User: The target is the RNA polymerase sigma factor SigV from Bacillaceae, possibly just one domain of it: MDHISLVKKAINGNEKAFESLVKIESEKLYKTAFLYVGNKDDALDVLQETIYKAFISVDQVKQPQFFSTWLTKILIRTAYDVIRRRKKIVLDGKKHGSGSHASF

The starting design is an 86-residue minibinder: MVEEEFERFLDVVARLLYRGEDPDMDEWEAAMELRSKLVKDPELLERFIERWKERAEEARARDEELYEDLKEERAIFVEAIKEARQ

How does it sit on the target?

Model: The binder's first two helices meet the target's helix running through Lys28, Leu35 and Tyr36. Its fourth helix lies along another target helix, from Lys73 to Lys87, and also reaches Tyr36. All structures and outcomes here are computed rather than measured, with each effect judged by comparing predicted interfaces. Each mutant is compared with the template, the best design so far.

User: What does Arg35Lys do in the binder's second helix?

Model: Arg35 hydrogen-bonds to the backbone of the target's Leu35 and Tyr36. By the model, the mutant is about as likely to bind as the template, which stays. Lysine keeps those bonds and rests against Leu35, so it seems an adequate donor in this setting.

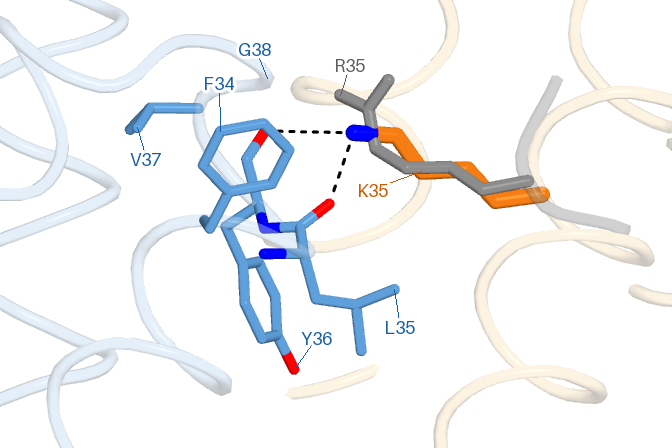
Arg35Lys, with the old side chain in gray, the new one in orange and target residues Phe34 to Gly38 in blue. Dashes in these pictures mark polar contacts in a single prediction; only those that persist from model to model count as bonds in the text.

User: And Ala31Gly, in the same helix?

Model: Ala31 only grazes the target's Leu35. The model finds this mutant less likely to bind. Glycine stays at the fringe of Leu35, while the binder's Ile76 loses contact with the target's Arg77. Glycine's flexibility may make the helix less steady.

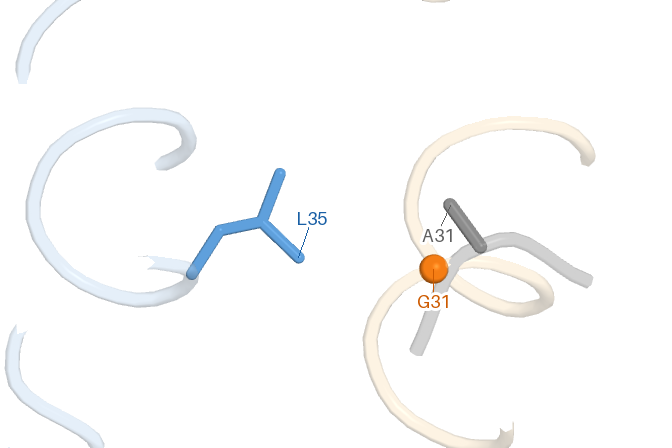
Ala31Gly beside the target's Leu35.

User: What about Met32Val, next door?

Model: Met32 lies against the target's Phe34 and Leu35. This mutant is more likely to bind, by the model, and becomes the template. Valine keeps only the Phe34 contact, but the backbone of the binder's Pro23 now hydrogen-bonds to the target's Lys31, and the binder's Ala80 meets the target's Ile83. A shorter hydrophobic side chain perhaps lets the surfaces settle together.

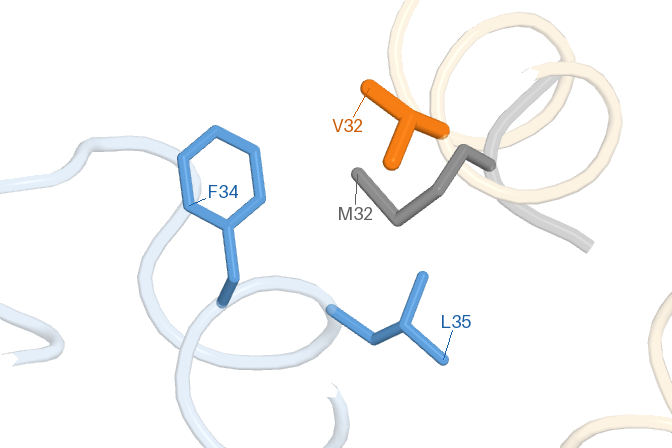
Met32Val with the target's Phe34 and Leu35.

User: How does Arg35Met fare?

Model: In this template, Arg35 bonds to the target's backbone at Leu35 and Tyr36 and leans on Leu35 and Gly38. The mutant is far less likely to bind, by the model. It cannot be placed on the target with confidence, so its contacts are unknown. The probable cause is that methionine's side chain cannot donate hydrogen bonds to backbone carbonyls.

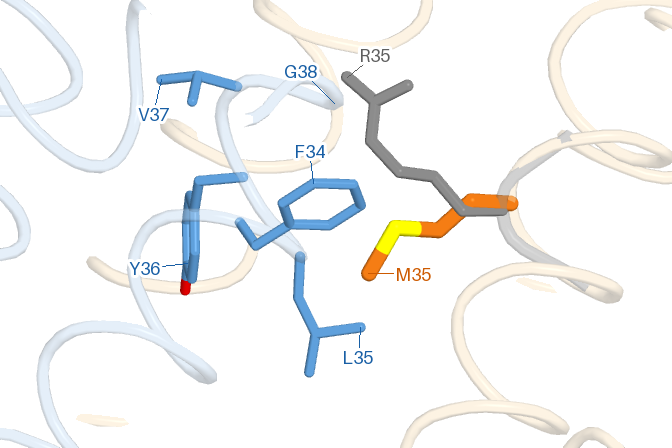
Arg35Met laid onto the earlier design's pose, near target residues Phe34 to Gly38.

User: What happens with Val12Gln, in the first helix?

Model: Val12 has only marginal contact with the target's Leu35. Binding becomes less likely in the model. Glutamine is just as peripheral, and the binder's Ala80 parts from the target's Ile83. The local contacts do not explain the result.

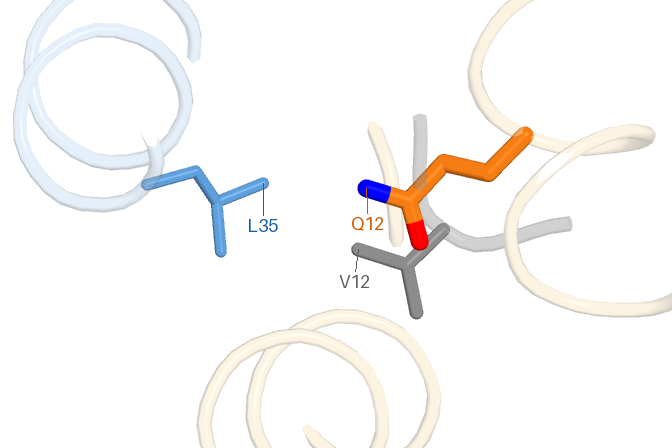
Val12Gln near the target's Leu35.

User: And Glu64Pro, in the fourth helix?

Model: Glu64 makes no consistent contact with the target. The predicted likelihood of binding is essentially unchanged, and the template keeps glutamate. Proline does not engage the target either. It often disrupts helices, but this position appears to tolerate it.

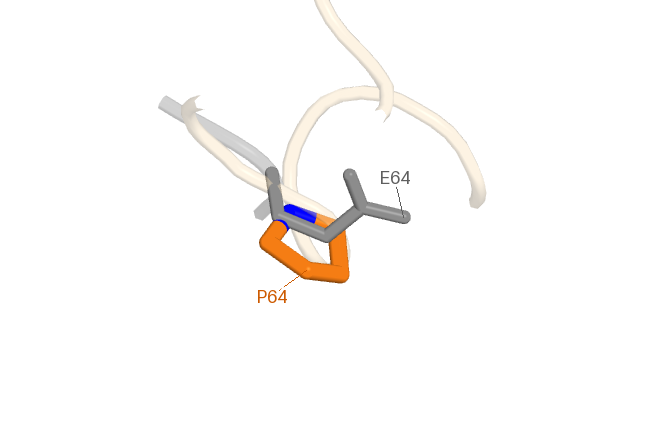
Glu64Pro, with no target residue close enough to be drawn.

User: What does Arg35Lys do now that Val32 is present?

Model: Arg35 holds the target's backbone at Leu35 and Tyr36 and touches Leu35 and Gly38. This time the model makes the mutant less likely to bind. Lysine keeps the hydrogen bonds but misses Gly38, and the binder's Pro23, Trp28 and Val32 lose their respective contacts with the target's Lys31, Leu35 and Phe34. The fit around Val32 may depend more on arginine's reach, so a substitution that is neutral in one template can be costly in another.

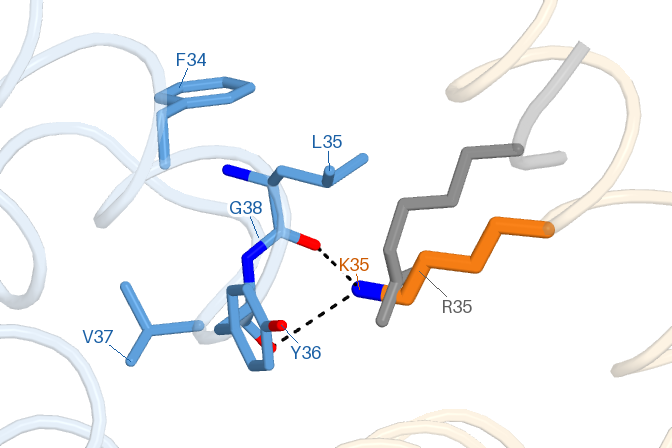
Arg35Lys in the Val32 template, with target residues Phe34 to Gly38.

User: What about Glu83Asp, in the fourth helix?

Model: Glu83 rests on the target's Ile83 and Lys87. By the model, binding is about as likely as before, so the substitution is not carried forward. Aspartate retains those contacts and forms a salt bridge with the target's Arg86. Either acid seems to suit this basic patch.

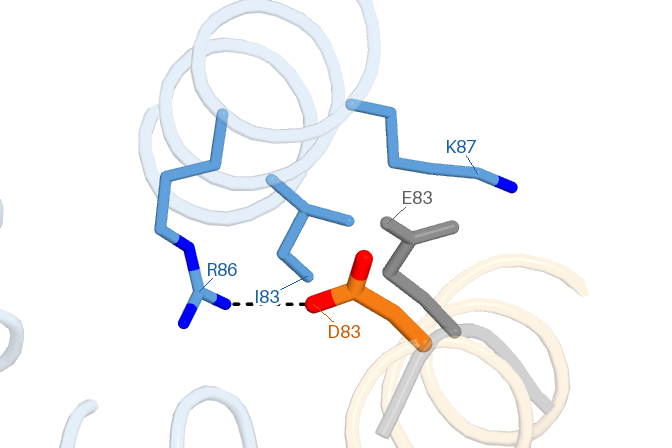
Glu83Asp with the target's Ile83, Arg86 and Lys87.

User: And Phe77Val, in the same helix?

Model: Phe77 sits against the target's Tyr36. The mutant comes out of the model less likely to bind. Valine still touches Tyr36, but the binder's Pro23 and Ala80 lose hold of the target's Lys31 and Ile83, respectively. The large ring probably supports the overall fit better than a small branched side chain.

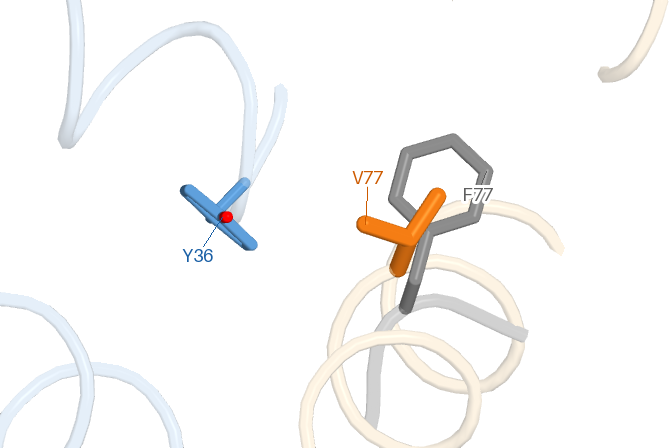
Phe77Val at the target's Tyr36, with the old binder laid onto the new pose.

User: What comes of Glu73Asp, a helical turn away?

Model: Glu73 contacts the target's Ile76. The model rates the mutant more likely to bind, and Asp73 joins Val32 in the template. Aspartate forms a salt bridge with the target's Lys73, while its backbone hydrogen-bonds to the target's Tyr36, which the binder's Ala80 now touches too. The shorter acid apparently puts its charge beside a complementary partner instead of a hydrophobic one.

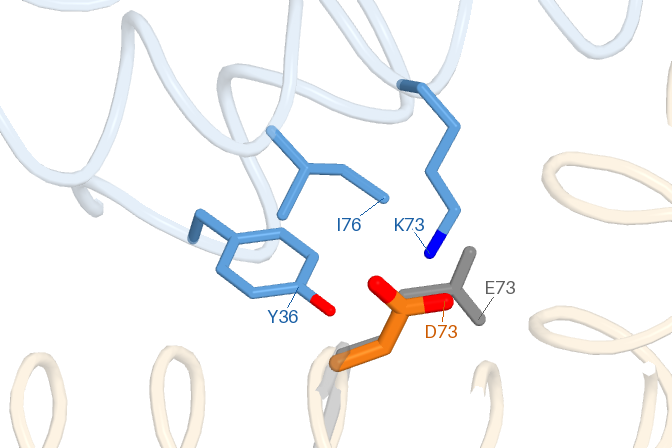
Glu73Asp with the target's Tyr36, Lys73 and Ile76.

User: How about Ala80Ile, further along that helix?

Model: Ala80 touches the target's Tyr36 and Ile83. Binding is more likely with this substitution, by the model, so the template takes it on. Isoleucine keeps those neighbors and reaches the target's Ala79, while the binder's Arg35 now meets the target's Val37 and bonds to its backbone. The added bulk likely fills a hydrophobic hollow between the target's helices.

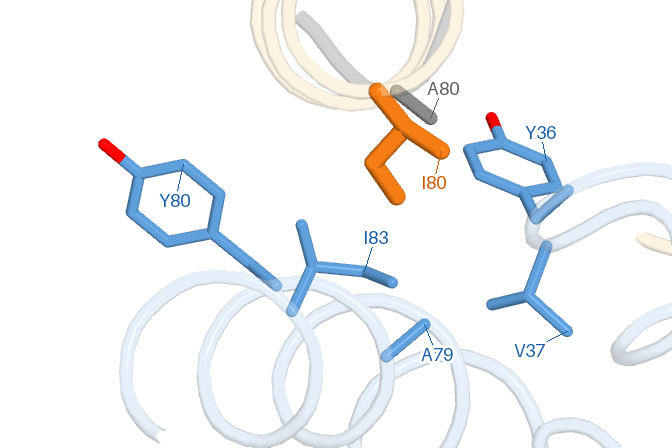
Ala80Ile among the target's Tyr36, Val37, Ala79, Tyr80 and Ile83.

User: What does Asp73Gln do?

Model: Asp73 pairs with the target's Lys73 and bonds through its backbone to the target's Tyr36. The mutant is predicted to be less likely to bind. Glutamine gives up both interactions and lies against the target's Ile76, as glutamate does. The binder's Leu17 also leaves the target's Thr72 and Ile76. Taken together, the variants suggest that this position needs a side chain both short and acidic.

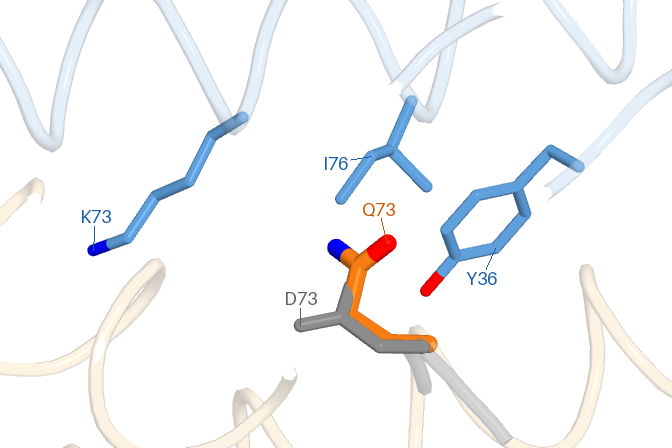
Asp73Gln with the target's Tyr36, Lys73 and Ile76.

User: And Ile80Met?

Model: Ile80 nestles among the target's Tyr36, Ala79 and Ile83. Methionine leaves the design less likely to bind, by the model. It trades Ala79 for the target's Tyr80, and the binder's Arg35 lets go of the target's Val37. Hydrophobicity alone seems insufficient here, and isoleucine's branched shape probably fits the hollow better.

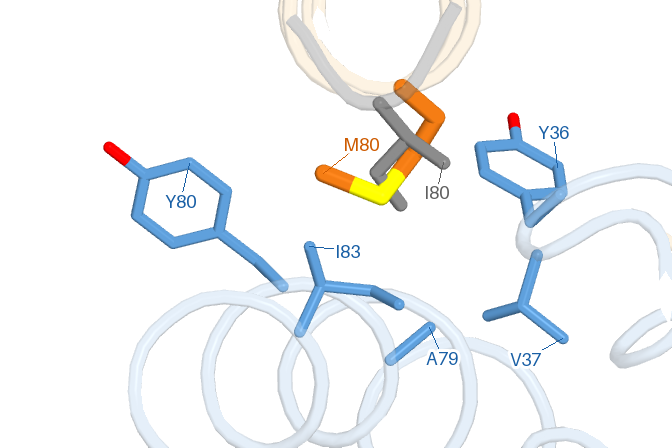
Ile80Met among the target's Tyr36, Val37, Ala79, Tyr80 and Ile83.

User: What about Phe9Tyr, back in the first helix?

Model: Phe9 presses on the target's Leu35. In the model, this mutant is less likely to bind. Tyrosine only brushes Leu35, although the binder's Trp28 picks up contact with that residue. The added hydroxyl may be awkward in these nonpolar surroundings and shift the ring away.

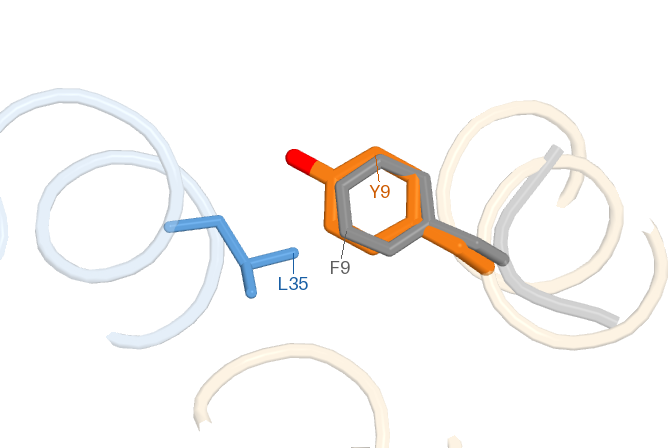
Phe9Tyr beside the target's Leu35.

User: How does Ile80Thr compare with the template?

Model: Ile80 contacts the target's Tyr36, Ala79 and Ile83. The model judges binding less likely with threonine. It touches the target's Tyr36 and Tyr80 and hydrogen-bonds to the Tyr36 backbone, but misses Ala79 and Ile83. The binder's Arg35 also loses its bond to the target's Val37. Threonine is branched too, but presumably too small and polar to fill the space.

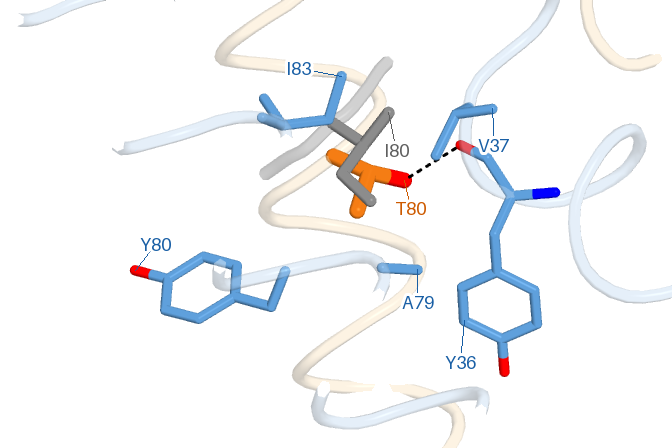
Ile80Thr among the target's Tyr36, Val37, Ala79, Tyr80 and Ile83.

User: And Glu79Asp, at the neighboring position?

Model: Glu79 lies against the target's Tyr80. The model sees little difference in how likely binding is, and the template stands. Aspartate stays on Tyr80 and adds a hydrogen bond to it. That bond may gain little because water competes for the same groups.

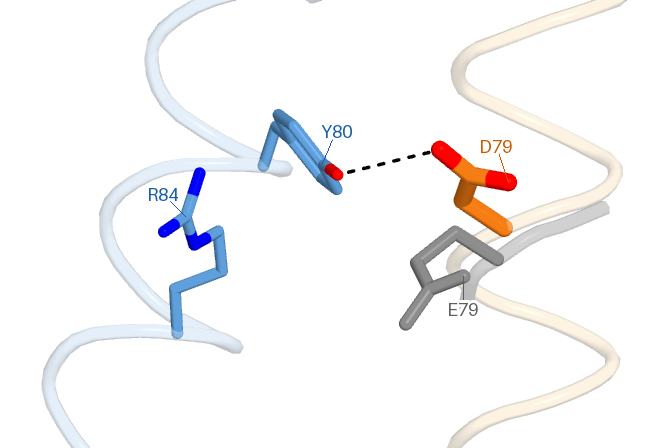
Glu79Asp with the target's Tyr80 and Arg84.

User: What happens with Asp69Trp, earlier in the fourth helix?

Model: Asp69 forms a salt bridge with the target's Lys73. This mutant is less likely to bind, by the model. Tryptophan lies across the target's Thr69 and Lys73, but the charge pair is gone, and the binder's Asp73 and Ile76 lose their links to the target's Tyr36. The extra surface seems not to repay the lost charge and disturbed fit.

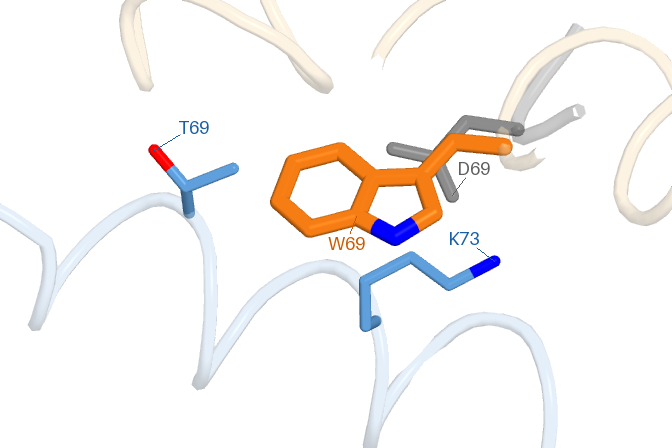
Asp69Trp with the target's Thr69 and Lys73.

User: What does Phe77Val do with Asp73 and Ile80 in place?

Model: Phe77 still rests on the target's Tyr36. Here the model finds the mutant far less likely to bind. Valine remains in touch with Tyr36, but the backbone bond from the binder's Asp73 to that residue disappears. The binder's Glu72 also loses its salt bridge to the target's Lys73, and the binder's Arg35 leaves the target's Gly38. The ring may brace Tyr36, which would matter more now that more of the interface is built around it.

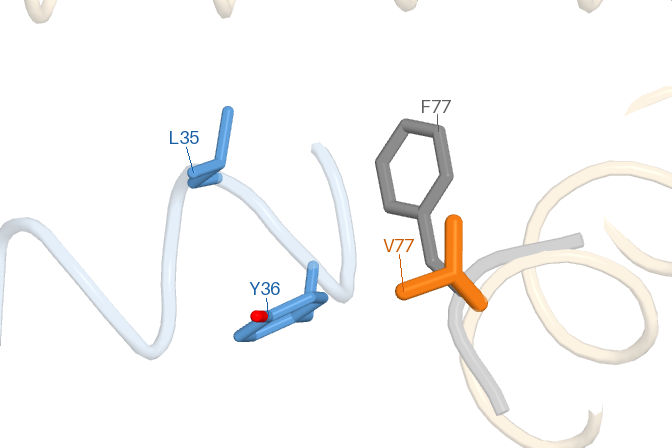
Phe77Val with the target's Leu35 and Tyr36.

User: Which design is best overall?

Model: The one carrying Met32Val, Glu73Asp and Ala80Ile. By the model, it is far more likely to bind than the starting design, and its interface is predicted with confidence.

Its sequence is: MVEEEFERFLDVVARLLYRGEDPDMDEWEAAVELRSKLVKDPELLERFIERWKERAEEARARDEELYEDLKEDRAIFVEIIKEARQ

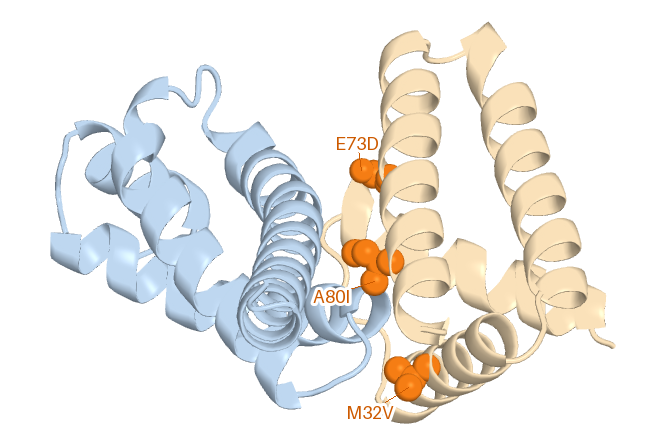
The whole final complex, with the target in pale blue, the binder in pale orange and the side chains that differ from the start as orange spheres.

User: So what does this target want from a binder?

Model: The predictions favor a binder that surrounds the target's Tyr36. On the binder, that means arginine at 35 to bond to the target's backbone from Leu35 to Val37, phenylalanine at 77 against Tyr36 itself, and isoleucine at 80 to fill the space toward the target's Ala79 and Ile83. They also favor acids around the target's Lys73, supplied by the binder's Asp69, Glu72 and Asp73, with the short side chain preferred at 73.

The target's Phe34 and Leu35 suit nonpolar partners, a compact valine at binder position 32 and phenylalanine at 9. The binder's Leu16, Leu17, Trp28 and Ile76 add hydrophobic contact, though no substitution tests them, and its positions 79 and 83 accept either acid.

The predictions argue against replacing the binder's Arg35, above all with a side chain that cannot donate hydrogen bonds, and against shrinking its Phe77. They also disfavor neutral replacements for the aspartates at 69 and 73, a flexible or polar side chain at 80, added polarity at 9 or 12, and glycine at 31.